Client: The target is a YokE-like PH domain-containing protein from an Anaerolineae bacterium: MGEKLSLEKIQRELSQHLEPGETLLVCGYGAIGVKSCYIGLSDRRLLLNERTLRDESKGLEEIPLADIAEAQIKKPRLFPLDMYLAGLLMKQRRLWIRTHSGRRLEITLQKLLPVKGNETVAERIMAELQARVPGLAQSS

The starting minibinder is: NLKEKIKKVSKEIYKKMKEGDIEEFLKLADELDKLADKLPKEEVDEEFIAEVEPYVFTAIDFYRALN

The predicted pose of the binder on its target:
């Protein structure tokens, strides 16, 4: 019997990876490329937990806040038009991140029925990055 | 090629969702996960993502409904 997908499940599973004293600030469910992923931002790092479509963990990656060089929020892709319109209706945002080592990452986040507030996650992550990564404010 | 196969499977997932064919939906979801693991990162361009990503989000919503 599997636990139903929810913001609370995402928060709990990401919190299991935190170190003592580490605080999870934002969490949500997004897509990176064509893979689905739990997304978390703690006060130390960005957490990426790839999931199968059956909501099974495939592993965890992290990007320490110190490694983040640049971030932007982008609107939905303009092509194809019907998908663009769907993205607007679902409040899609694409969170783009570049690391100092040159790694580039784009996380697509939008409204998801089982994850309350998922449509606010990209902007909440951006706000926290701007507050905590000094050089970032100049590049955004 | 692999990108075209992923596009096809994504659309078939959507079709099986609409038909309510749960067993075939789950088989296709497992196949999509396997195909996505095989796709080299450099082949994942913006046009491909735009065509596939909406089906990924729809499948997530549908799988929750099964639960």
């Amino acid at each position: 019997m599997g636990e139903k997908l929810s913001l609370e499940k995402i928060q709990r599973e990401l919190s299991q990876h935190l170190e003592p004293g580490e605080t999870l600030l934002v969490c949500g469910y997004g897509a990176i490329g064509v893979k689905s992923c739990y997304i978390g931002l703690s006060d130390r790092r960005l957490l990426l937990n790839e999931r199968t479509l059956r909501d099974e963990s495939k592993g965890l990656e992290e990007i320490p806040l110190a490694d983040i060089a640049e971030a932007q929020i982008k609107k939905p892709r303009l092509f194809p038009l019907d998908m663009y319109l769907a993205g607007l209706l679902m409040k899609q945002r694409r969170l783009w991140i570049r690391t100092h080592s040159g790694r580039r990452l784009e996380i697509t986040l939008q409204k998801l029925l089982p994850v309350k507030g998922n449509e606010t996650v990209a902007e909440r992550i951006m706000a926290e990055l701007q507050a905590r990564v000094p050089g970032l404010a100049q590049s955004s | 090629n692999l990108k075209e196969k992923i596009k096809k499977v994504s659309k078939e997932i959507y079709k099986k969702m609409k038909e309510g064919d749960i067993e075939e939906f789950l088989k296709l979801a497992d196949e999509l996960d396997k195909l996505a693991d095989k796709l080299p990162k450099e082949e994942v361009d913006e046009e491909f993502i735009a065509e596939v990503e909406p089906y990924v989000f729809t499948a997530i919503d549908f799988y929750r409904a099964l639960n």

Consultant: All structures and binding effects discussed here are computed, not measured.

Client: The first trial changes the binder's isoleucine 49 to valine and glutamate 53 to histidine, both in helix 3. What happens?

Consultant: Ile49 rests on target Gly33 and Arg77. Glu53 lies against target Ala31 and Thr108, hydrogen-bonding to Thr108 and forming a salt bridge with Arg77. Computed binding goes down. No reliable pose emerges, so neither substitution can be singled out. The starting design remains the parent sequence.

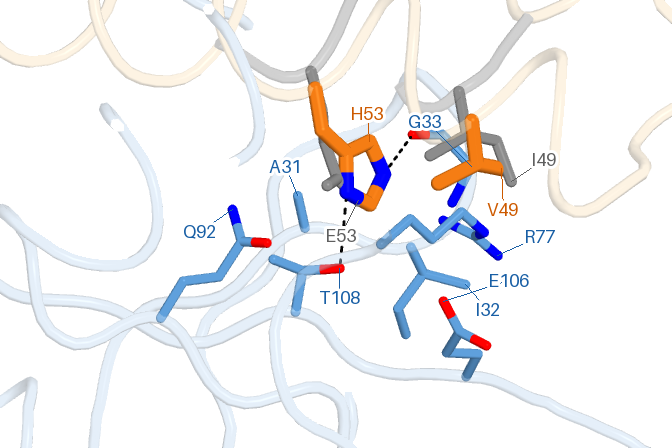
Isoleucine 49 to valine and glutamate 53 to histidine near target Gly33, Arg77 and Thr108, with old side chains gray, new ones orange and target residues blue. Only one of the repeated predictions is pictured each time, with dashes for its possible hydrogen bonds; some don't hold up in repeat predictions, and the text doesn't count them.

Client: What about alanine 36 to valine, in helix 2?

Consultant: Ala36 touches target Lys35. The variant is expected to be a much stronger binder and becomes the parent sequence. Val36 reaches target Val34 as well, and the added nonpolar packing probably outweighs the loss of binder Asp37's salt bridge to target Lys35.

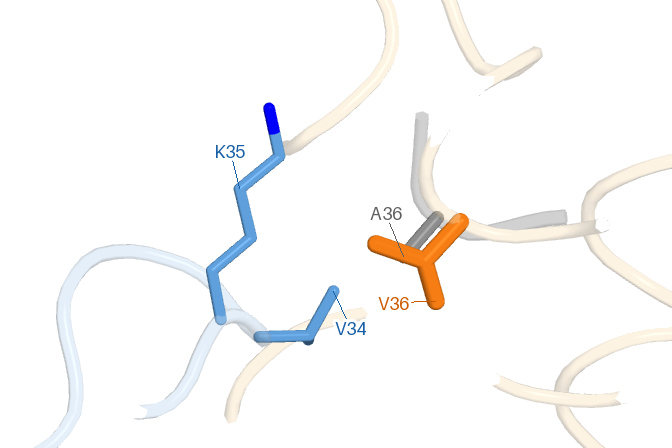
Alanine 36 to valine beside target Val34 and Lys35.

Client: And glutamate 53 to histidine by itself?

Consultant: Glu53 still links target Arg77 and Thr108. The modelled interface deteriorates sharply. His53 stays against target Ala31 and Thr108 but makes neither polar link, while binder Phe57 slips off target Thr108 and Leu112. A rigid ring may fit poorly here.

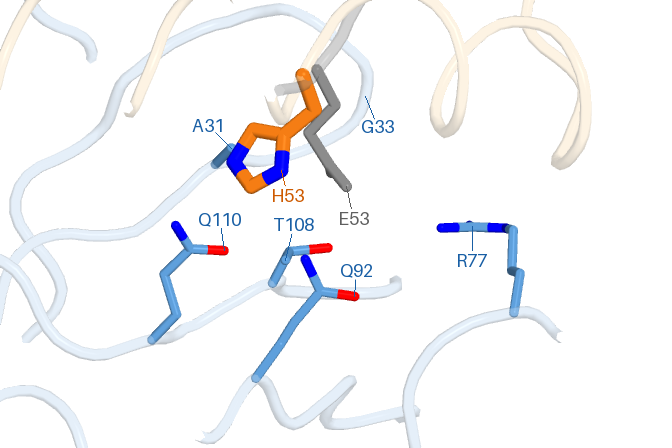
Glutamate 53 to histidine near target Ala31, Arg77 and Thr108.

Client: How does phenylalanine 57 to serine fare?

Consultant: Phe57, in helix 3, covers target Gly30, Ala31, Thr108, Gln110 and Leu112. The substitution is predicted to diminish binding greatly. No dependable pose is found, presumably because small, polar serine leaves that broad patch uncovered.

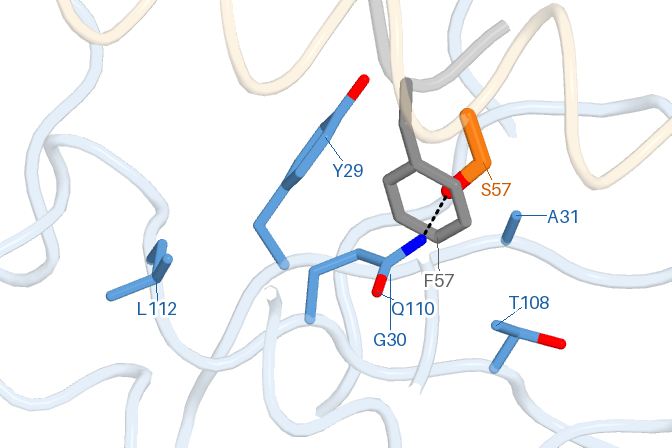
Phenylalanine 57 to serine near target Gly30, Ala31, Thr108 and Leu112.

Client: Suppose we combine phenylalanine 57 to isoleucine with aspartate 61 to histidine?

Consultant: One turn beyond Phe57's patch, Asp61 touches target Leu112 and Leu113 and hydrogen-bonds to the Leu113 backbone. Computed binding falls steeply. The binder shifts, Ile57 keeps only target Ala31 and Thr108, and His61 meets target Gln110 and Leu112 without the hydrogen bond. Either loss could be responsible.

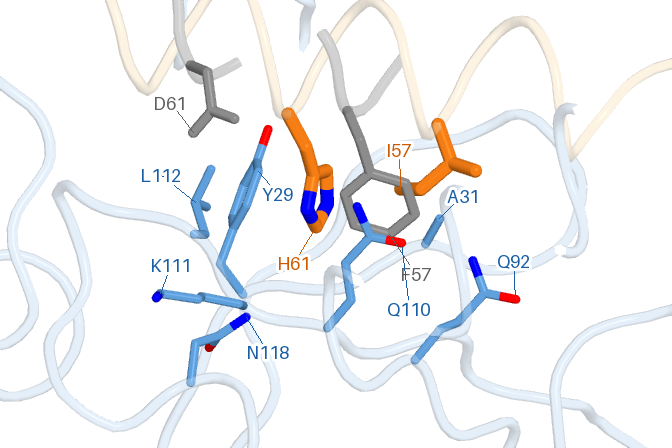
Phenylalanine 57 to isoleucine and aspartate 61 to histidine near target Ala31, Gln110 and Leu112.

Client: In helix 2, what of leucine 26 to lysine with valine 36 to serine?

Consultant: Leu26 leans on target Arg54, and Val36 on target Val34 and Lys35. This is expected to be a far weaker binder. Lys26 brings a positive charge close to that arginine, and Ser36 only grazes valine's partners. Repulsion and lost packing may both contribute.

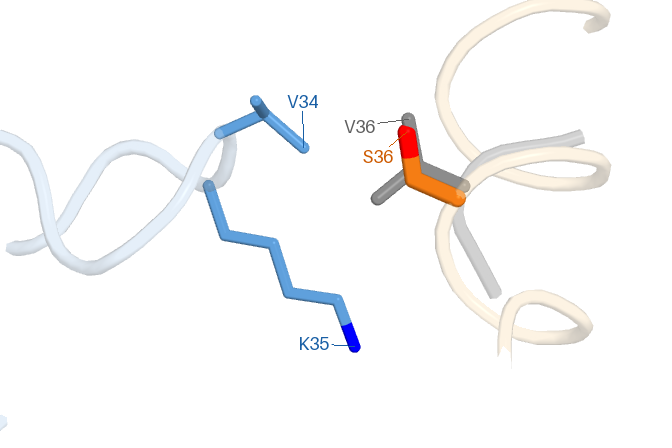
Valine 36 to serine beside target Val34 and Lys35.

Client: Next is glutamate 53 to phenylalanine with aspartate 61 to serine.

Consultant: Glu53 bonds to target Arg77 and Thr108, while Asp61 sits against target Leu112 and Leu113. The modelled interface deteriorates badly. Phe53 reaches target Gln110 but has no polar links, and Ser61 keeps the backbone hydrogen bond while losing the packing. A ring at 53 again looks unsuitable, though the serine may share the blame.

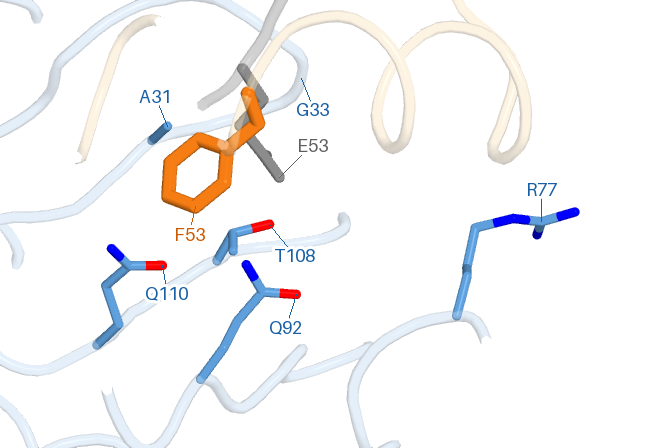
Glutamate 53 to phenylalanine near target Arg77, Thr108 and Gln110.

Client: What follows from leucine 26 to phenylalanine and alanine 50 to asparagine?

Consultant: Leu26 meets target Arg54, and Ala50, in helix 3, just brushes target Arg77, Phe79 and Met83. The pair is predicted to diminish binding. Phe26 adds target Met1 and Asn50 settles against target Arg77, so the contacts do not explain the decline.

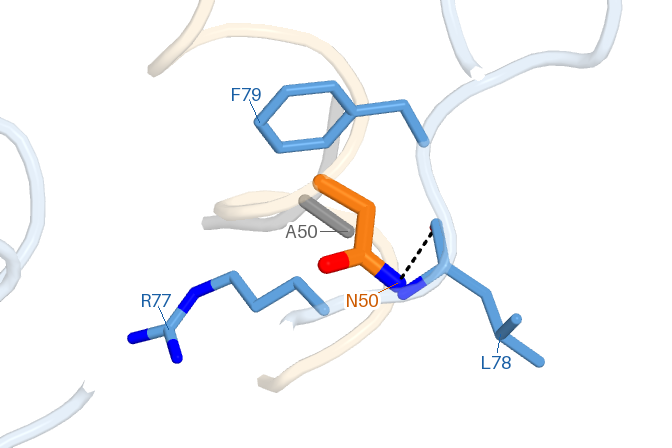
Alanine 50 to asparagine near target Arg77, Leu78 and Phe79.

Client: How about phenylalanine 57 to histidine?

Consultant: Phe57 spans the target from Gly30 and Ala31 to Leu112. Computed binding goes down a long way. His57 loses target Thr108 and Leu112, the pose moves, and helix 2 gives up packing on target Leu53 and Arg54. A smaller, more polar ring seems a poor replacement for a hydrophobic one.

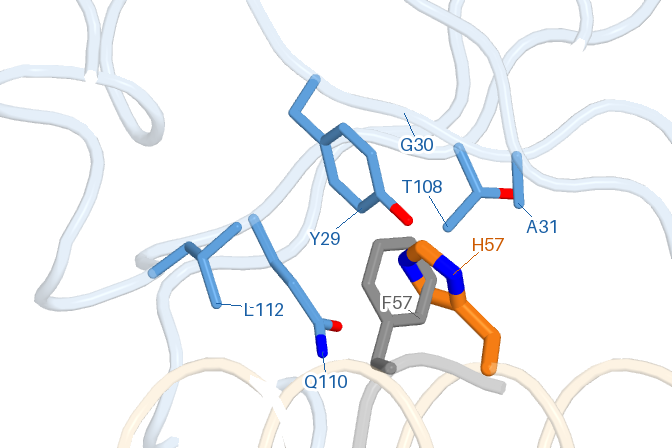
Phenylalanine 57 to histidine near target Gly30, Ala31 and Gln110.

Client: And glutamate 46 to aspartate with glutamate 53 to arginine?

Consultant: Both glutamates form salt bridges with target Arg77, and Glu46, early in helix 3, also pairs with target Arg94. The result is expected to be a much weaker binder. Asp46 keeps only the Arg77 bridge, while Arg53 turns to hydrogen-bond with the target's Val34 backbone and Ser36. A long, positive side chain may be unwelcome near Arg77, although this trial cannot separate the substitutions.

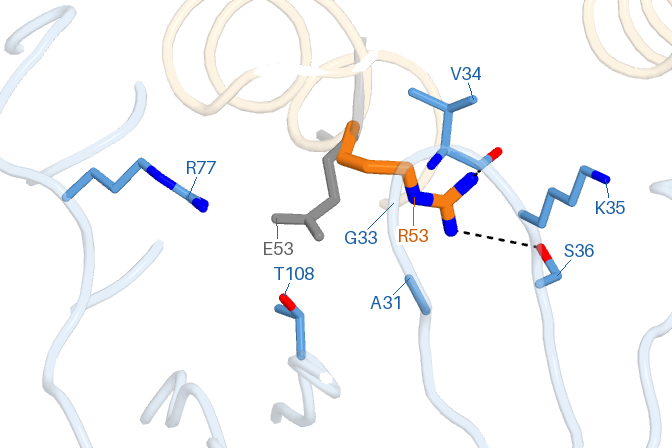
Glutamate 53 to arginine near target Val34, Ser36 and Arg77.

Client: What do isoleucine 13 to valine and aspartate 33 to asparagine do?

Consultant: Ile13, in helix 1, skims target Leu53. Asp33, in helix 2, lies against target Thr52 and Leu53 and hydrogen-bonds to the latter's backbone. The modelled interface deteriorates severely. Val13 has no lasting target contact, but Asn33 retains aspartate's contacts, so the cause is unclear. Losing the charge or loosening the binder's core are both possibilities.

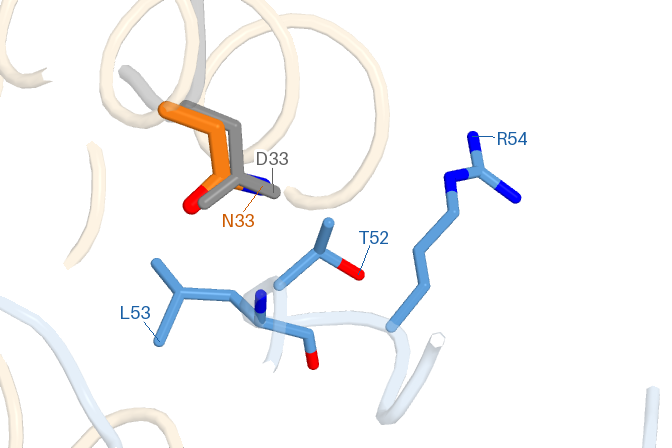
Aspartate 33 to asparagine beside target Thr52, Leu53 and Arg54.

Client: Now take alanine 29 to phenylalanine with leucine 32 to tyrosine.

Consultant: Both helix 2 residues touch target Leu53. The pair is predicted to boost binding and enters the parent sequence. Both rings pack against that leucine, and Tyr32 adds a hydrogen bond to the target's Val34 backbone. Fuller coverage and the new bond are plausible reasons, though their shares are unknown.

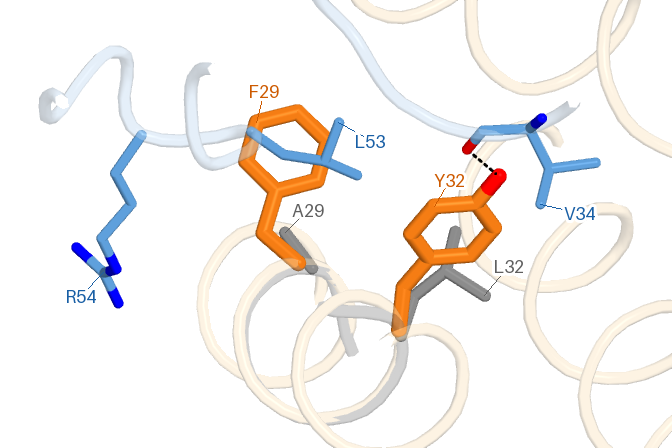
Alanine 29 to phenylalanine and leucine 32 to tyrosine near target Val34, Leu53 and Arg54.

Client: What about glutamate 53 to glutamine with arginine 64 to tyrosine?

Consultant: In this parent sequence, Glu53 touches target Ala31 and Thr108 without its earlier polar links. Arg64, late in helix 3, contacts target Leu5 and Pro114 and hydrogen-bonds to the backbone of target Leu53 and Arg54. The modelled interface improves, and both substitutions are carried forward. Tyr64 preserves arginine's contacts, while Gln53 hydrogen-bonds to target Arg77, Thr108 and the Gly33 backbone. Its amide can both donate and accept hydrogen bonds, which may help, but neither substitution is tested alone.

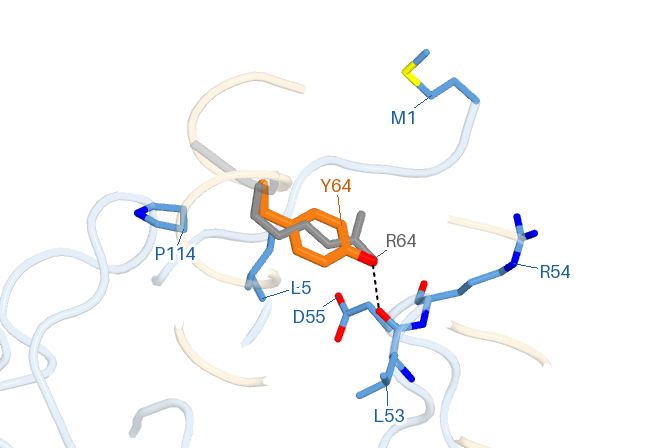
Arginine 64 to tyrosine near target Leu5, Leu53, Arg54 and Pro114.

Client: Then lysine 3 to arginine with glutamate 46 to aspartate?

Consultant: Lys3, in helix 1, has no persistent target contact, while Glu46 pairs with target Arg77 and Arg94. Computed binding is about unchanged, and the parent sequence stays. Arg3 is similarly uninvolved, and Asp46 keeps both salt bridges, so charge seems to matter more than length. That also points toward Arg53 in the earlier pairing.

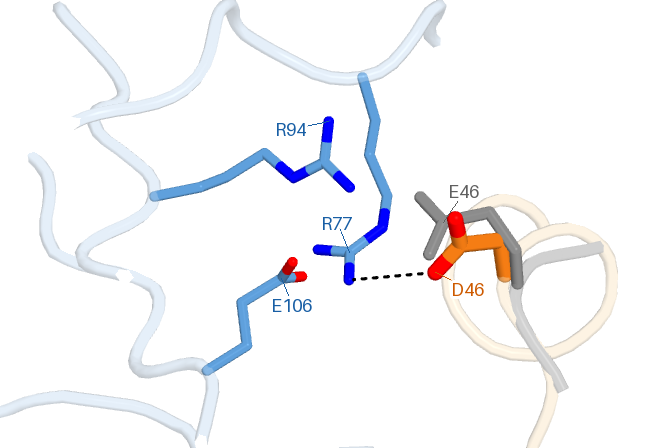
Glutamate 46 to aspartate near target Arg77, Arg94 and Glu106.

Client: Consider glutamate 46 to lysine, proline 54 to arginine and tyrosine 55 to phenylalanine together.

Consultant: Glu46 holds those two target arginines. Pro54 nestles against target Phe79, Pro80 and Met83, and Tyr55 touches target Pro80, Asp82 and Met83, hydrogen-bonding to Asp82. The combination is predicted to diminish binding heavily. Lys46 replaces the salt bridges with a like charge beside target Arg77, Arg54 of the binder scarcely reaches target Met83, and Phe55 loses steady contact. Any of these could be costly.

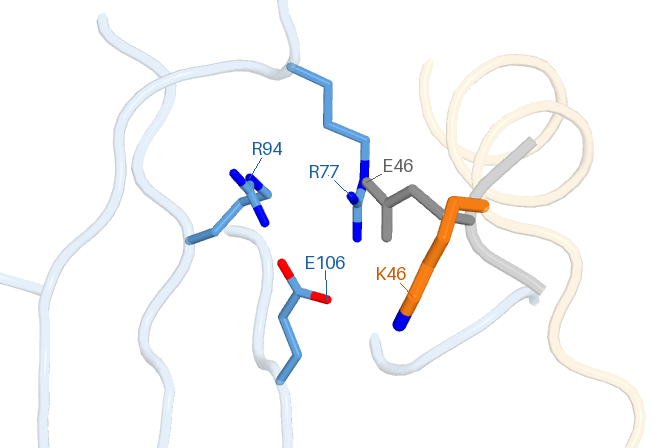
Glutamate 46 to lysine near target Arg77, Arg94 and Glu106.

Client: What happens with glutamine 53 to valine and tyrosine 64 to glycine?

Consultant: Gln53 hydrogen-bonds to target Gly33, Arg77 and Thr108, and Tyr64 to the backbone of target Leu53 and Arg54. The modelled interface holds roughly level, so the parent sequence is retained. Val53 packs against target Ala31, Val34 and Thr108, while Gly64 hardly touches target Pro114. Those hydrogen bonds appear dispensable, unless valine's packing offsets their loss. Fit may count for more than polarity at 53.

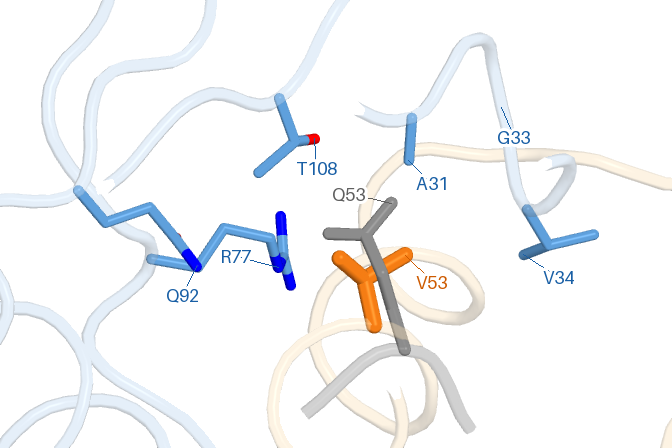
Glutamine 53 to valine near target Ala31, Val34 and Thr108.

Client: And phenylalanine 57 to methionine?

Consultant: Phe57 now covers target Tyr29, Gly30, Ala31 and Gln110. This is expected to be a comparable binder, and phenylalanine stays. Met57 covers the same residues plus target Leu112. A long, flexible hydrophobic side chain can apparently stand in for the ring.

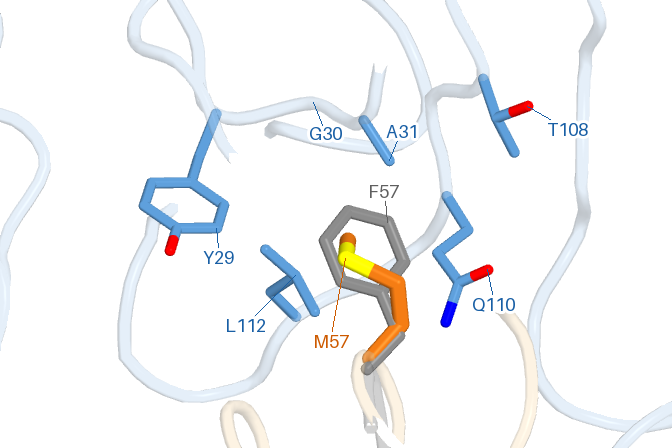
Phenylalanine 57 to methionine near target Tyr29, Gly30, Ala31 and Leu112.

Client: What about glutamate 23 to lysine, phenylalanine 25 to leucine and alanine 50 to glycine?

Consultant: Glu23 and Phe25, in helix 2, make no sustained target contact, and Ala50 lightly touches target Arg77, Leu78 and Pro80. Computed binding goes up, and all three join the parent sequence. Lys23 and Leu25 remain off the interface, Gly50 only grazes the target, and binder Phe62 gains contact with target Leu113. The helices may settle differently, but the contacts offer no clear explanation.

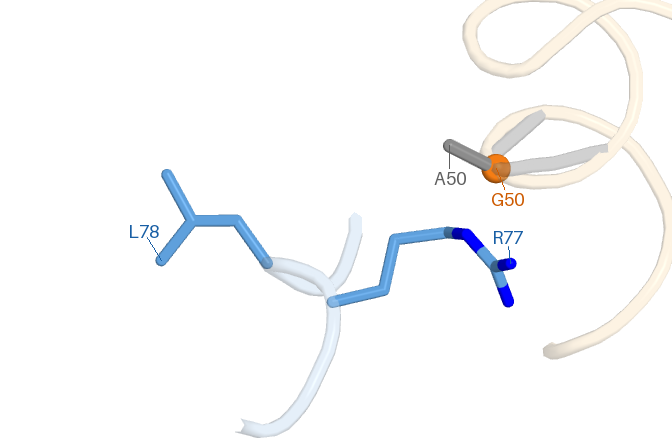
Alanine 50 to glycine near target Arg77 and Leu78.

Client: Which design is best overall?

Consultant: That last one, which has a confidently modelled interface and is expected to be a much stronger binder than the start. It carries Lys23, Leu25, Phe29, Tyr32, Val36, Gly50, Gln53 and Tyr64: NLKEKIKKVSKEIYKKMKEGDIKELLKLFDEYDKLVDKLPKEEVDEEFIGEVQPYVFTAIDFYYALN

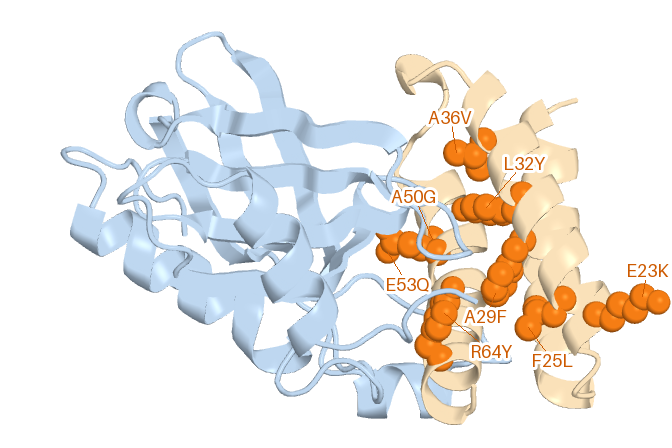
The final complex, with the target pale blue, the binder pale orange and side chains that differ from the start as orange spheres.

Client: So what does this target want from a binder?

Consultant: The predictions favor an interface carried by helices 2 and 3. The clearest evidence supports valine at binder position 36, against target Val34 and Lys35, and phenylalanine or methionine at 57, over target Gly30 and Ala31. Serine and histidine at 57 are best avoided.

From combined substitutions, they favor aromatics at 29 and 32 around target Leu53, and an acidic residue at 46 facing target Arg77 and Arg94. Position 53 accommodates glutamate, glutamine or valine, whereas designs with a ring or arginine there fare poorly. Position 64 appears tolerant, and 50 seems best kept small.

More tentatively, they favor keeping the binder's Leu26, Asp33, Pro54, Tyr55 and Asp61, each replaced only alongside other substitutions, and avoiding positive charges at 26 and 46, next to the target's arginines.